Variants of a minibinder against a four-helix bundle protein

The binder, a 70-residue miniprotein, covers a largely helical face of its target, a four-helix bundle protein. This surface carries aromatic and aliphatic side chains, flanked by basic residues and a run of acidic ones. Nothing was measured at the bench: all structures and outcomes are computed.

Target sequence: MQRPERDRKEPTEFNVIVKAKDLVKHTFTITNSTERYPKKYRFTLVNRIQDKAVDIYECVLEANELDLRDAQEYRQRQKLQAKALTYCKELLFFIELSQEMGFISMSSCEYWSKLALEVKYMTTAWKKRDKTRA

Starting binder sequence: SFKEEAQELARRIKDGELTHDEANEAIAKLIMKILDSEEPARNYKTIRFLFRLNKYVLKKDAEDDAEEDQ

Computed backbone of the complex, before any changes:
């Protein structure tokens, strides 16, 4: 078989949560570096970046606690997944901005963006799979 | 418990026992420790508390730097 079944490679809720956790850890590691981010941007930029990463993690954790079999919980679960996707886009903007401002290298920007994109794609697949299971 | 650790860290910060950089590092370390624990989701409210505490420290640090005279 030369066309891999996407279902066999789709992330589970556990995998999304683990990747979102990894994203938070990396985000704090890179943005808490005073060598990278000048102190005058710590509250105005760093805080916003860290807030987005934590928000993504919170959204996927909360979504996973909601029951697909309950109509109200399913709708809220879908809403939280959509919020996580929006926050991923916002985080990607701030990662790009950080590179454009010279705070991180192009290679650091690429790696950090890859982590954020991985969460975004896995959450997209998770949200889509929930529709087939609801 | 992580809640008790977070409360003690907050006390130390409020009592002035840590510089802004020491506080930022300690908060980040505790968040990382919770995220690496067996069930991080059980401590979600503590992670949120620590993030809010970090926000306070970052704001205070930015205010002190902006005034250079201080």
């Amino acid at each position: 078989m030369q066309r891999p079944e996407r279902d066999r490679k789709e992330p589970t809720e556990f995998n999304v949560i683990v990747k979102a956790k990894d994203l938070v850890k990396h985000t704090f590691t890179i943005t808490n570096s005073t060598e990278r981010y000048p102190k005058k941007y710590r509250f105005t930029l760093v805080n916003r970046i860290q807030d987005k990463a934590v928000d993504i993690y919170e959204c996927v954790l909360e979504a996973n606690e909601l029951d697909l079999r309950d109509a109200q919980e399913y709708r809220q679960r879908q809403k939280l997944q959509a919020k996580a996707l929006t926050y991923c886009k916002e985080l990607l903007f701030f990662i790009e901005l950080s590179q454009e401002m010279g705070f991180i290298s192009m290679s650091s920007c690429e790696y950090w963006s890859k982590l954020a994109l991985e969460v975004k794609y896995m959450t997209t697949a998770w949200k889509k799979r929930d529709k087939t299971r609801a | 418990s992580f809640k008790e650790e977070a409360q003690e860290l907050a006390r130390r910060i409020k009592d002035g026992e840590l510089t802004h950089d020491e506080a930022n590092e300690a908060i980040a370390k505790l968040i990382m420790k919770i995220l690496d624990s067996e069930e991080p989701a059980r401590n979600y409210k503590t992670i949120r508390f620590l993030f809010r505490l970090n926000k306070y420290v970052l704001k205070k640090d930015a205010e002190d730097d902006a005034e250079e005279d201080q």

The binder meets the target with its second and third helices. Each trial makes mutations in the template, meaning the best binder so far.

Trial 1 tests L58V in the third helix, where Leu58 rests against target Arg42. The model estimates that the mutation diminishes binding, and the template stays. The variant cannot be placed reliably; a β-branched valine may suit this helical site poorly.

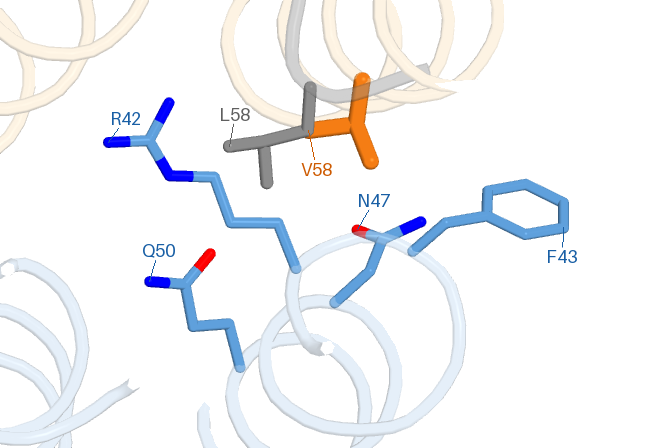
L58V near target Arg42, Phe43, Asn47 and Gln50, with the old side chain gray, the new one orange and target residues blue. Each close-up shows one of several predicted models, with close polar atoms joined by dashes; the text follows the consensus of the predictions, so the two can differ.

Trial 2, L58S+D61E, replaces the same leucine and Asp61, which forms a salt bridge with target Lys39. Judged against the template, the predicted hold is firmer, and both mutations are carried forward. Ser58 lies against target Arg42 and Phe43 and hydrogen bonds to Asn47, while Glu61 pairs with Arg42. A small hydroxyl and a longer acid plausibly suit this polar patch, although their contributions cannot be separated.

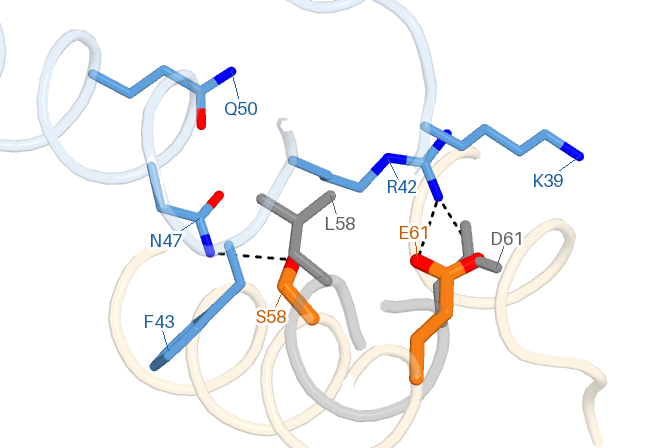
L58S+D61E beside target Lys39, Arg42, Phe43 and Asn47.

Trial 3 is L35Q+R48L. Leu35, in the second helix, touches target Lys21, Val24, Lys25 and Tyr57; Arg48, in the third, bridges to target Asp51, Asp55 and Glu58. With both mutations present, the hold is expected to loosen greatly, so neither is kept. No dependable complex emerges, perhaps because a nonpolar contact and a charge network are removed together.

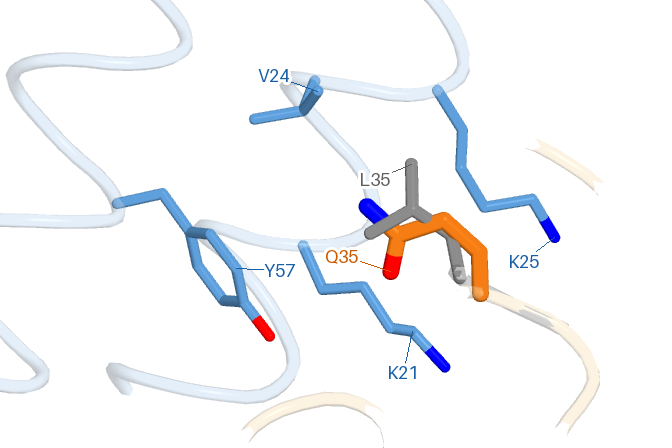
L35Q overlaid on the template's pose, with target Lys21, Val24, Lys25 and Tyr57.

Trial 4, D21W+R48H, changes Arg48 again, along with second-helix Asp21, which pairs with target Lys39 and Arg42. Binding is estimated to fall sharply, and the template stands. The variant's placement is uncertain. Tryptophan is uncharged and histidine is short and mostly neutral, so salt bridges are probably lost at both sites.

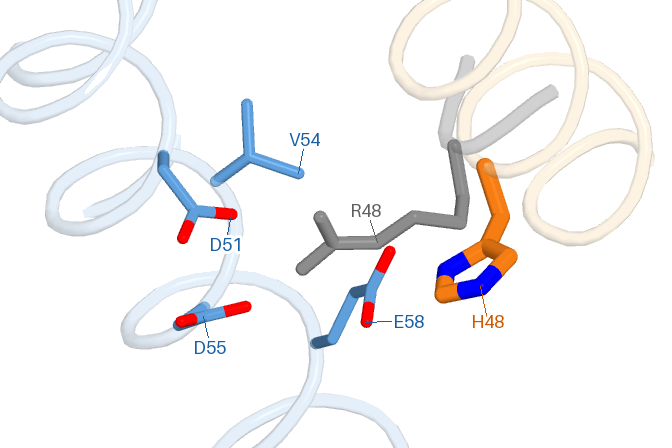
R48H with target Asp51, Val54, Asp55 and Glu58.

Trial 5 is F51N+S58E. Third-helix Phe51 contacts target Phe28, Asn47, Gln50 and Asp51, and Ser58 bonds to target Asn47. Relative to the template, the modelled hold is far looser, and the pair is dropped. There is no trustworthy structure to inspect, but the lost ring or crowding by Glu58 could be responsible.

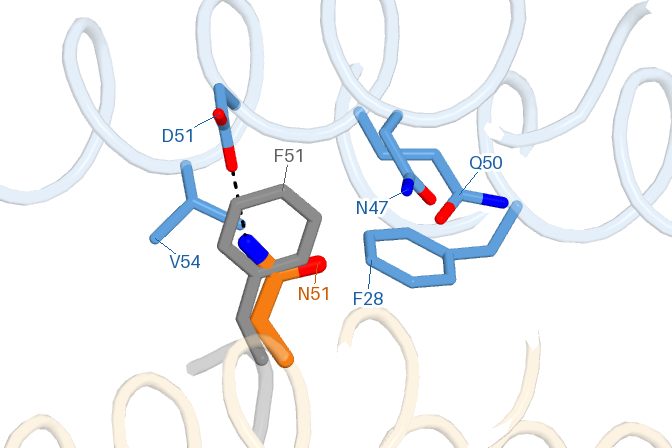
F51N among target Phe28, Asn47, Gln50 and Asp51.

Trial 6, D21K, reverses the charge facing target Lys39 and Arg42. With this mutation, the hold is predicted to loosen, so Asp21 stays. Binder Lys21 makes neither salt bridge and only grazes target Thr34. Although binder Asp65 now pairs with Lys39, this basic patch appears to prefer an acid at binder position 21.

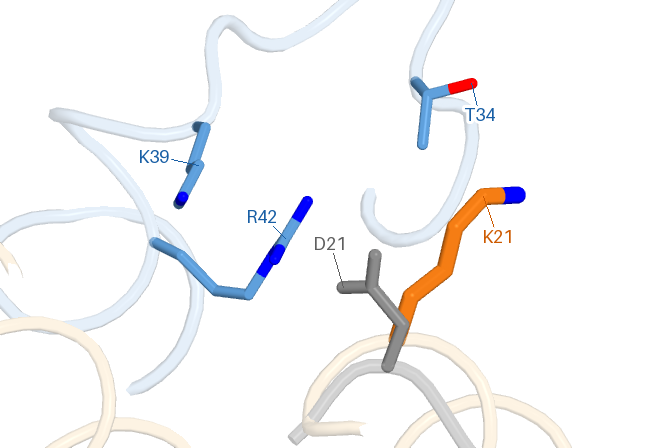
D21K near target Thr34, Lys39 and Arg42.

Trial 7, A28F, enlarges a second-helix alanine that just reaches target Asn32. The model estimates that binding is boosted, and the variant becomes the template. The new ring lies against target Phe28, Thr29 and Asn32, probably covering surface that alanine leaves open. Hydrogen bonds also appear from binder Asn24 to target Asn32 and from the binder's Ala41 backbone to target Tyr57.

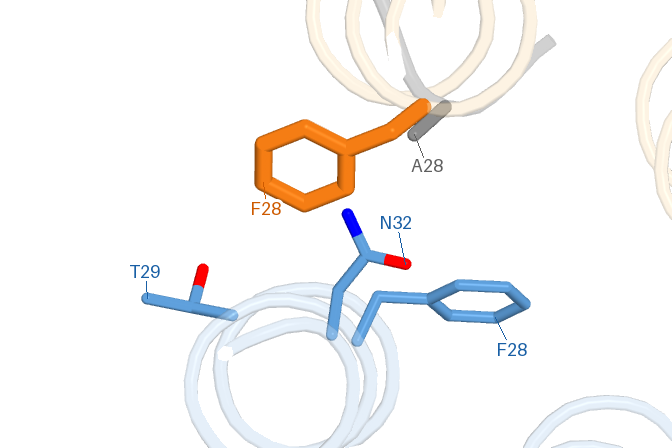
A28F with target Phe28, Thr29 and Asn32.

Trial 8, L35A+S58P, alters the leucine lying on target Lys21, Val24 and Lys25 and the serine bonded to target Asn47. Compared with the template, the computed hold is much looser, and both mutations are discarded. The model finds no convincing arrangement. Alanine offers less nonpolar surface, while proline lacks the hydroxyl and may distort the third helix.

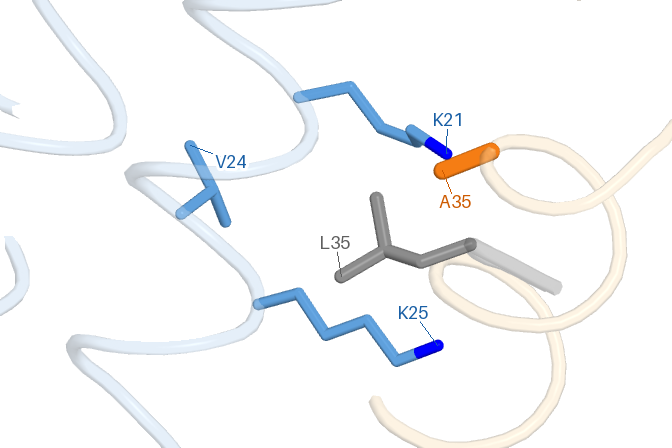
L35A beside target Lys21, Val24 and Lys25.

Trial 9 is Y44M+I47V in the third helix, where Tyr44 contacts target Glu58 and Leu61 and Ile47 brushes target Tyr57. With these mutations, the hold is expected to stay about the same, and the template is retained. Met44 meets target Tyr57 and Leu61, and Val47 has no consistent partner. Methionine may replace enough of the ring's nonpolar contact to compensate.

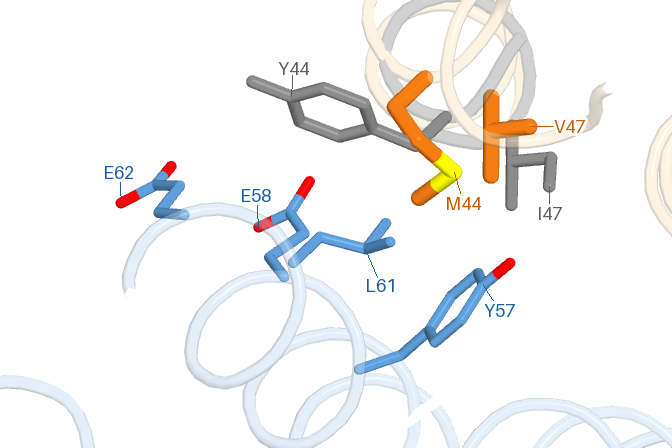
Y44M+I47V with target Tyr57, Glu58, Leu61 and Glu62.

Trial 10, P40A, replaces a proline that leans on target Lys21 near the start of the third helix. Estimated binding improves, and Ala40 joins the template. It only skims target Lys21 and Tyr57, and binder Ala41 loses contact with target Leu61, so the contacts do not explain the gain.

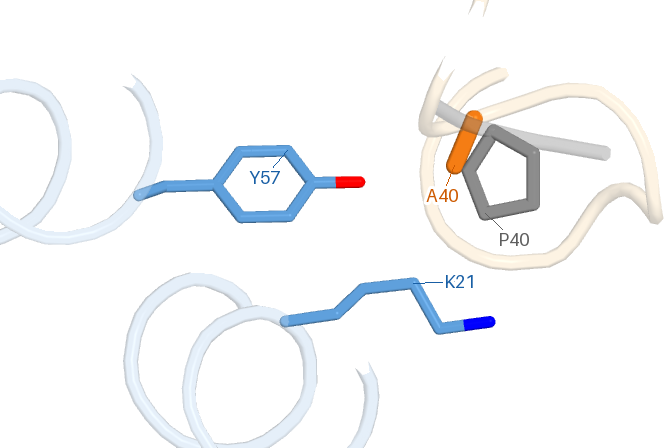
P40A near target Lys21 and Tyr57.

Trial 11, F28Y, adds a hydroxyl to the binder ring that covers target Phe28, Thr29 and Asn32. Against the template, the predicted hold is neither firmer nor looser, so phenylalanine stays. Tyrosine touches the same residues, suggesting that the shared ring is what matters.

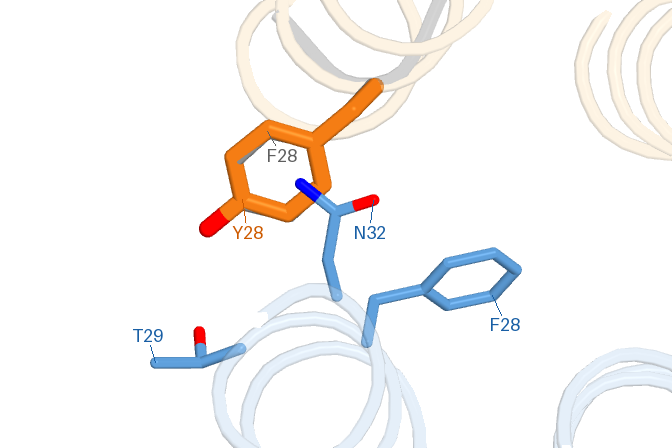
F28Y beside target Phe28, Thr29 and Asn32.

Trial 12, A40M, lengthens the side chain in light contact with target Lys21 and Tyr57. With methionine present, the hold is predicted to loosen markedly, and Ala40 remains. Met40 sits against both residues, and the binder's Leu35 backbone gains a hydrogen bond to Lys21. These added contacts do not account for the loss, though the bulk may strain the fit.

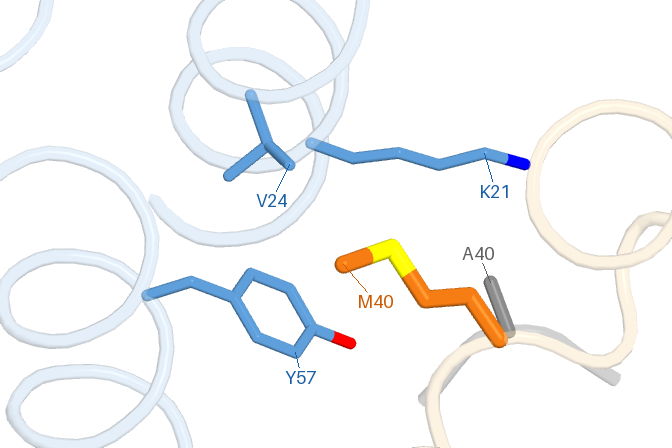
A40M with target Lys21, Val24 and Tyr57.

Trial 13 is D36N+F51A. Second-helix Asp36 forms a salt bridge with target Lys25, and Phe51 touches target Phe28, Asn47, Gln50 and Asp51. The model estimates that the pair boosts binding, and it enters the template. Asn36 hydrogen bonds to Lys25, while Ala51 makes only glancing contact. Binder Tyr44 and Asn54 gain hydrogen bonds to target Glu62 and Gln50, respectively. Removing the ring may let the third helix settle, but neither mutation is tested alone.

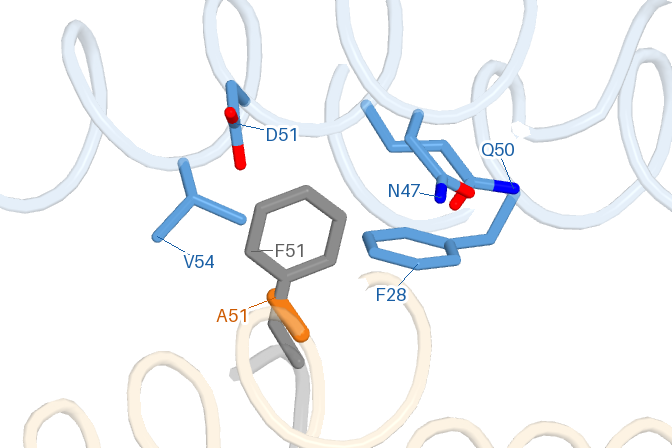
F51A among target Phe28, Gln50, Asp51 and Val54.

Trial 14, D21E+E61D, exchanges two acids: Asp21, paired with target Lys39 and Arg42, and Glu61, paired with Arg42. The modelled hold is about as firm as that of the template, which is kept. Glu21 bridges only to Arg42, whereas Asp61 reaches both partners, so charge seems to matter more here than length.

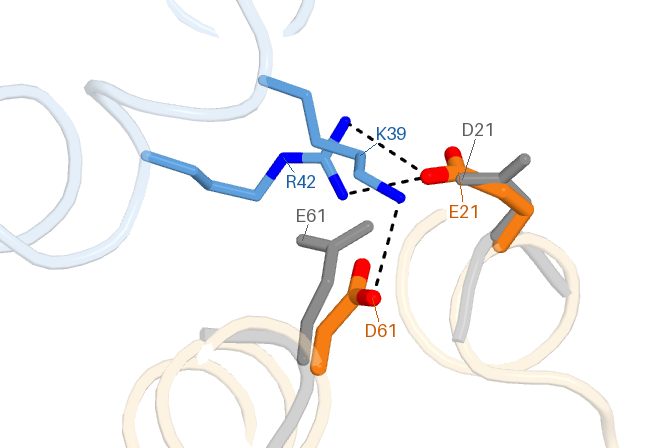
D21E+E61D with target Lys39 and Arg42.

Trial 15 is E25F+I31L in the second helix, where Glu25 grazes target Asn32 and Ile31 rests on target Phe28. With both present, the hold is expected to remain much the same, and the template is unchanged. Phe25 finds no lasting contact and Leu31 still meets target Phe28, consistent with a peripheral change alongside a conservative one.

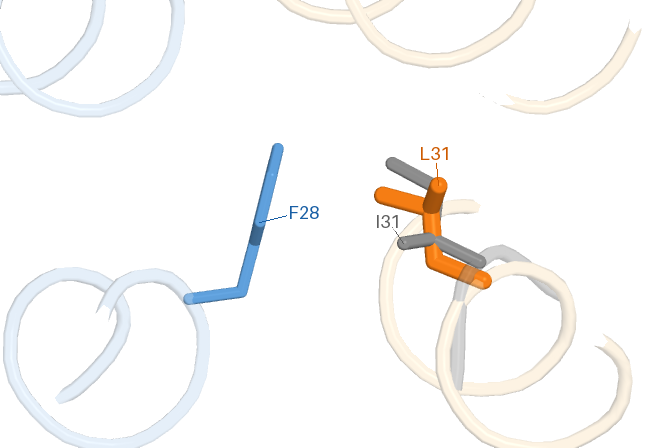
I31L beside target Phe28.

Trial 16 is Y44F+A51L. Tyr44 lies along target Tyr57, Glu58, Leu61 and Glu62 and hydrogen bonds to Glu62; Ala51 lightly touches target Phe28, Asp51 and Val54. Estimated binding diminishes, and the template stands. Phe44 keeps a broad contact but cannot make that bond. Leu51 presses on target Phe28, Gln50, Asp51 and Val54, and binder Asn54 loses its bond to Gln50. Either the missing hydroxyl or the added bulk could be the cause.

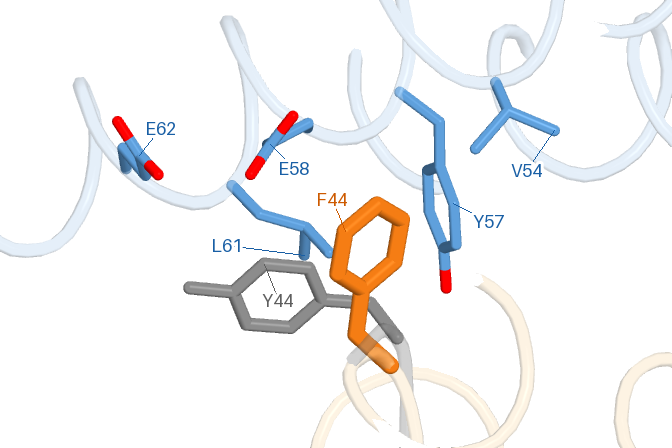
Y44F with target Val54, Tyr57, Glu58, Leu61 and Glu62.

The best design overall is that of trial 13, which carries A28F+D36N+P40A+F51A+L58S+D61E. Its interface is modelled with confidence, and its predicted binding is far better than that of the starting design.

Final binder sequence: SFKEEAQELARRIKDGELTHDEANEAIFKLIMKILNSEEAARNYKTIRFLARLNKYVSKKEAEDDAEEDQ

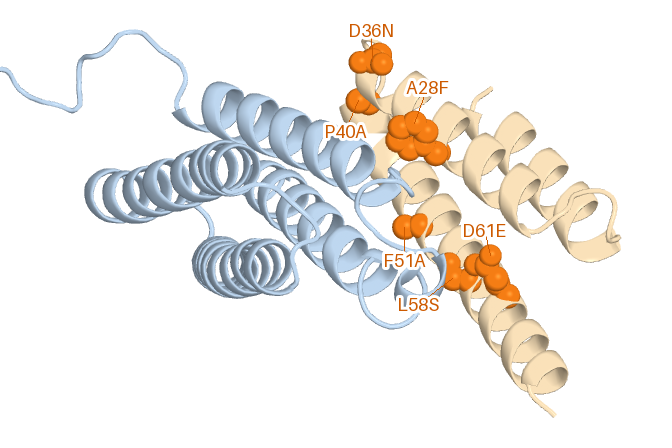
The final complex, with the target pale blue, the binder pale orange and side chains that differ from the start as orange spheres.

The predictions favor a binder that complements the target's charged patches and covers the nonpolar surface between them. Acids at binder positions 21 and 61 face target Lys39 and Arg42, and Arg48 spans target Asp51, Asp55 and Glu58. An aromatic ring at binder position 28 and an aliphatic residue at 31 cover target Phe28, while Met32 and Leu35 lie over target Lys25, the leucine also reaching Val24. Support for Arg48 and Leu35 comes from their contacts and from paired mutations only.

The favored design also has alanines at 40 and 51, and hydrogen bonds from Asn36, Tyr44, Asn54 and Ser58 to target Lys25, Glu62, Gln50 and Asn47, respectively. The predictions disfavor lysine at binder position 21, methionine at 40 and valine at 58. Less directly, they argue against replacing Leu35 or Arg48 and against glutamate or proline at 58. A larger side chain with more contacts does not by itself mean a firmer predicted hold.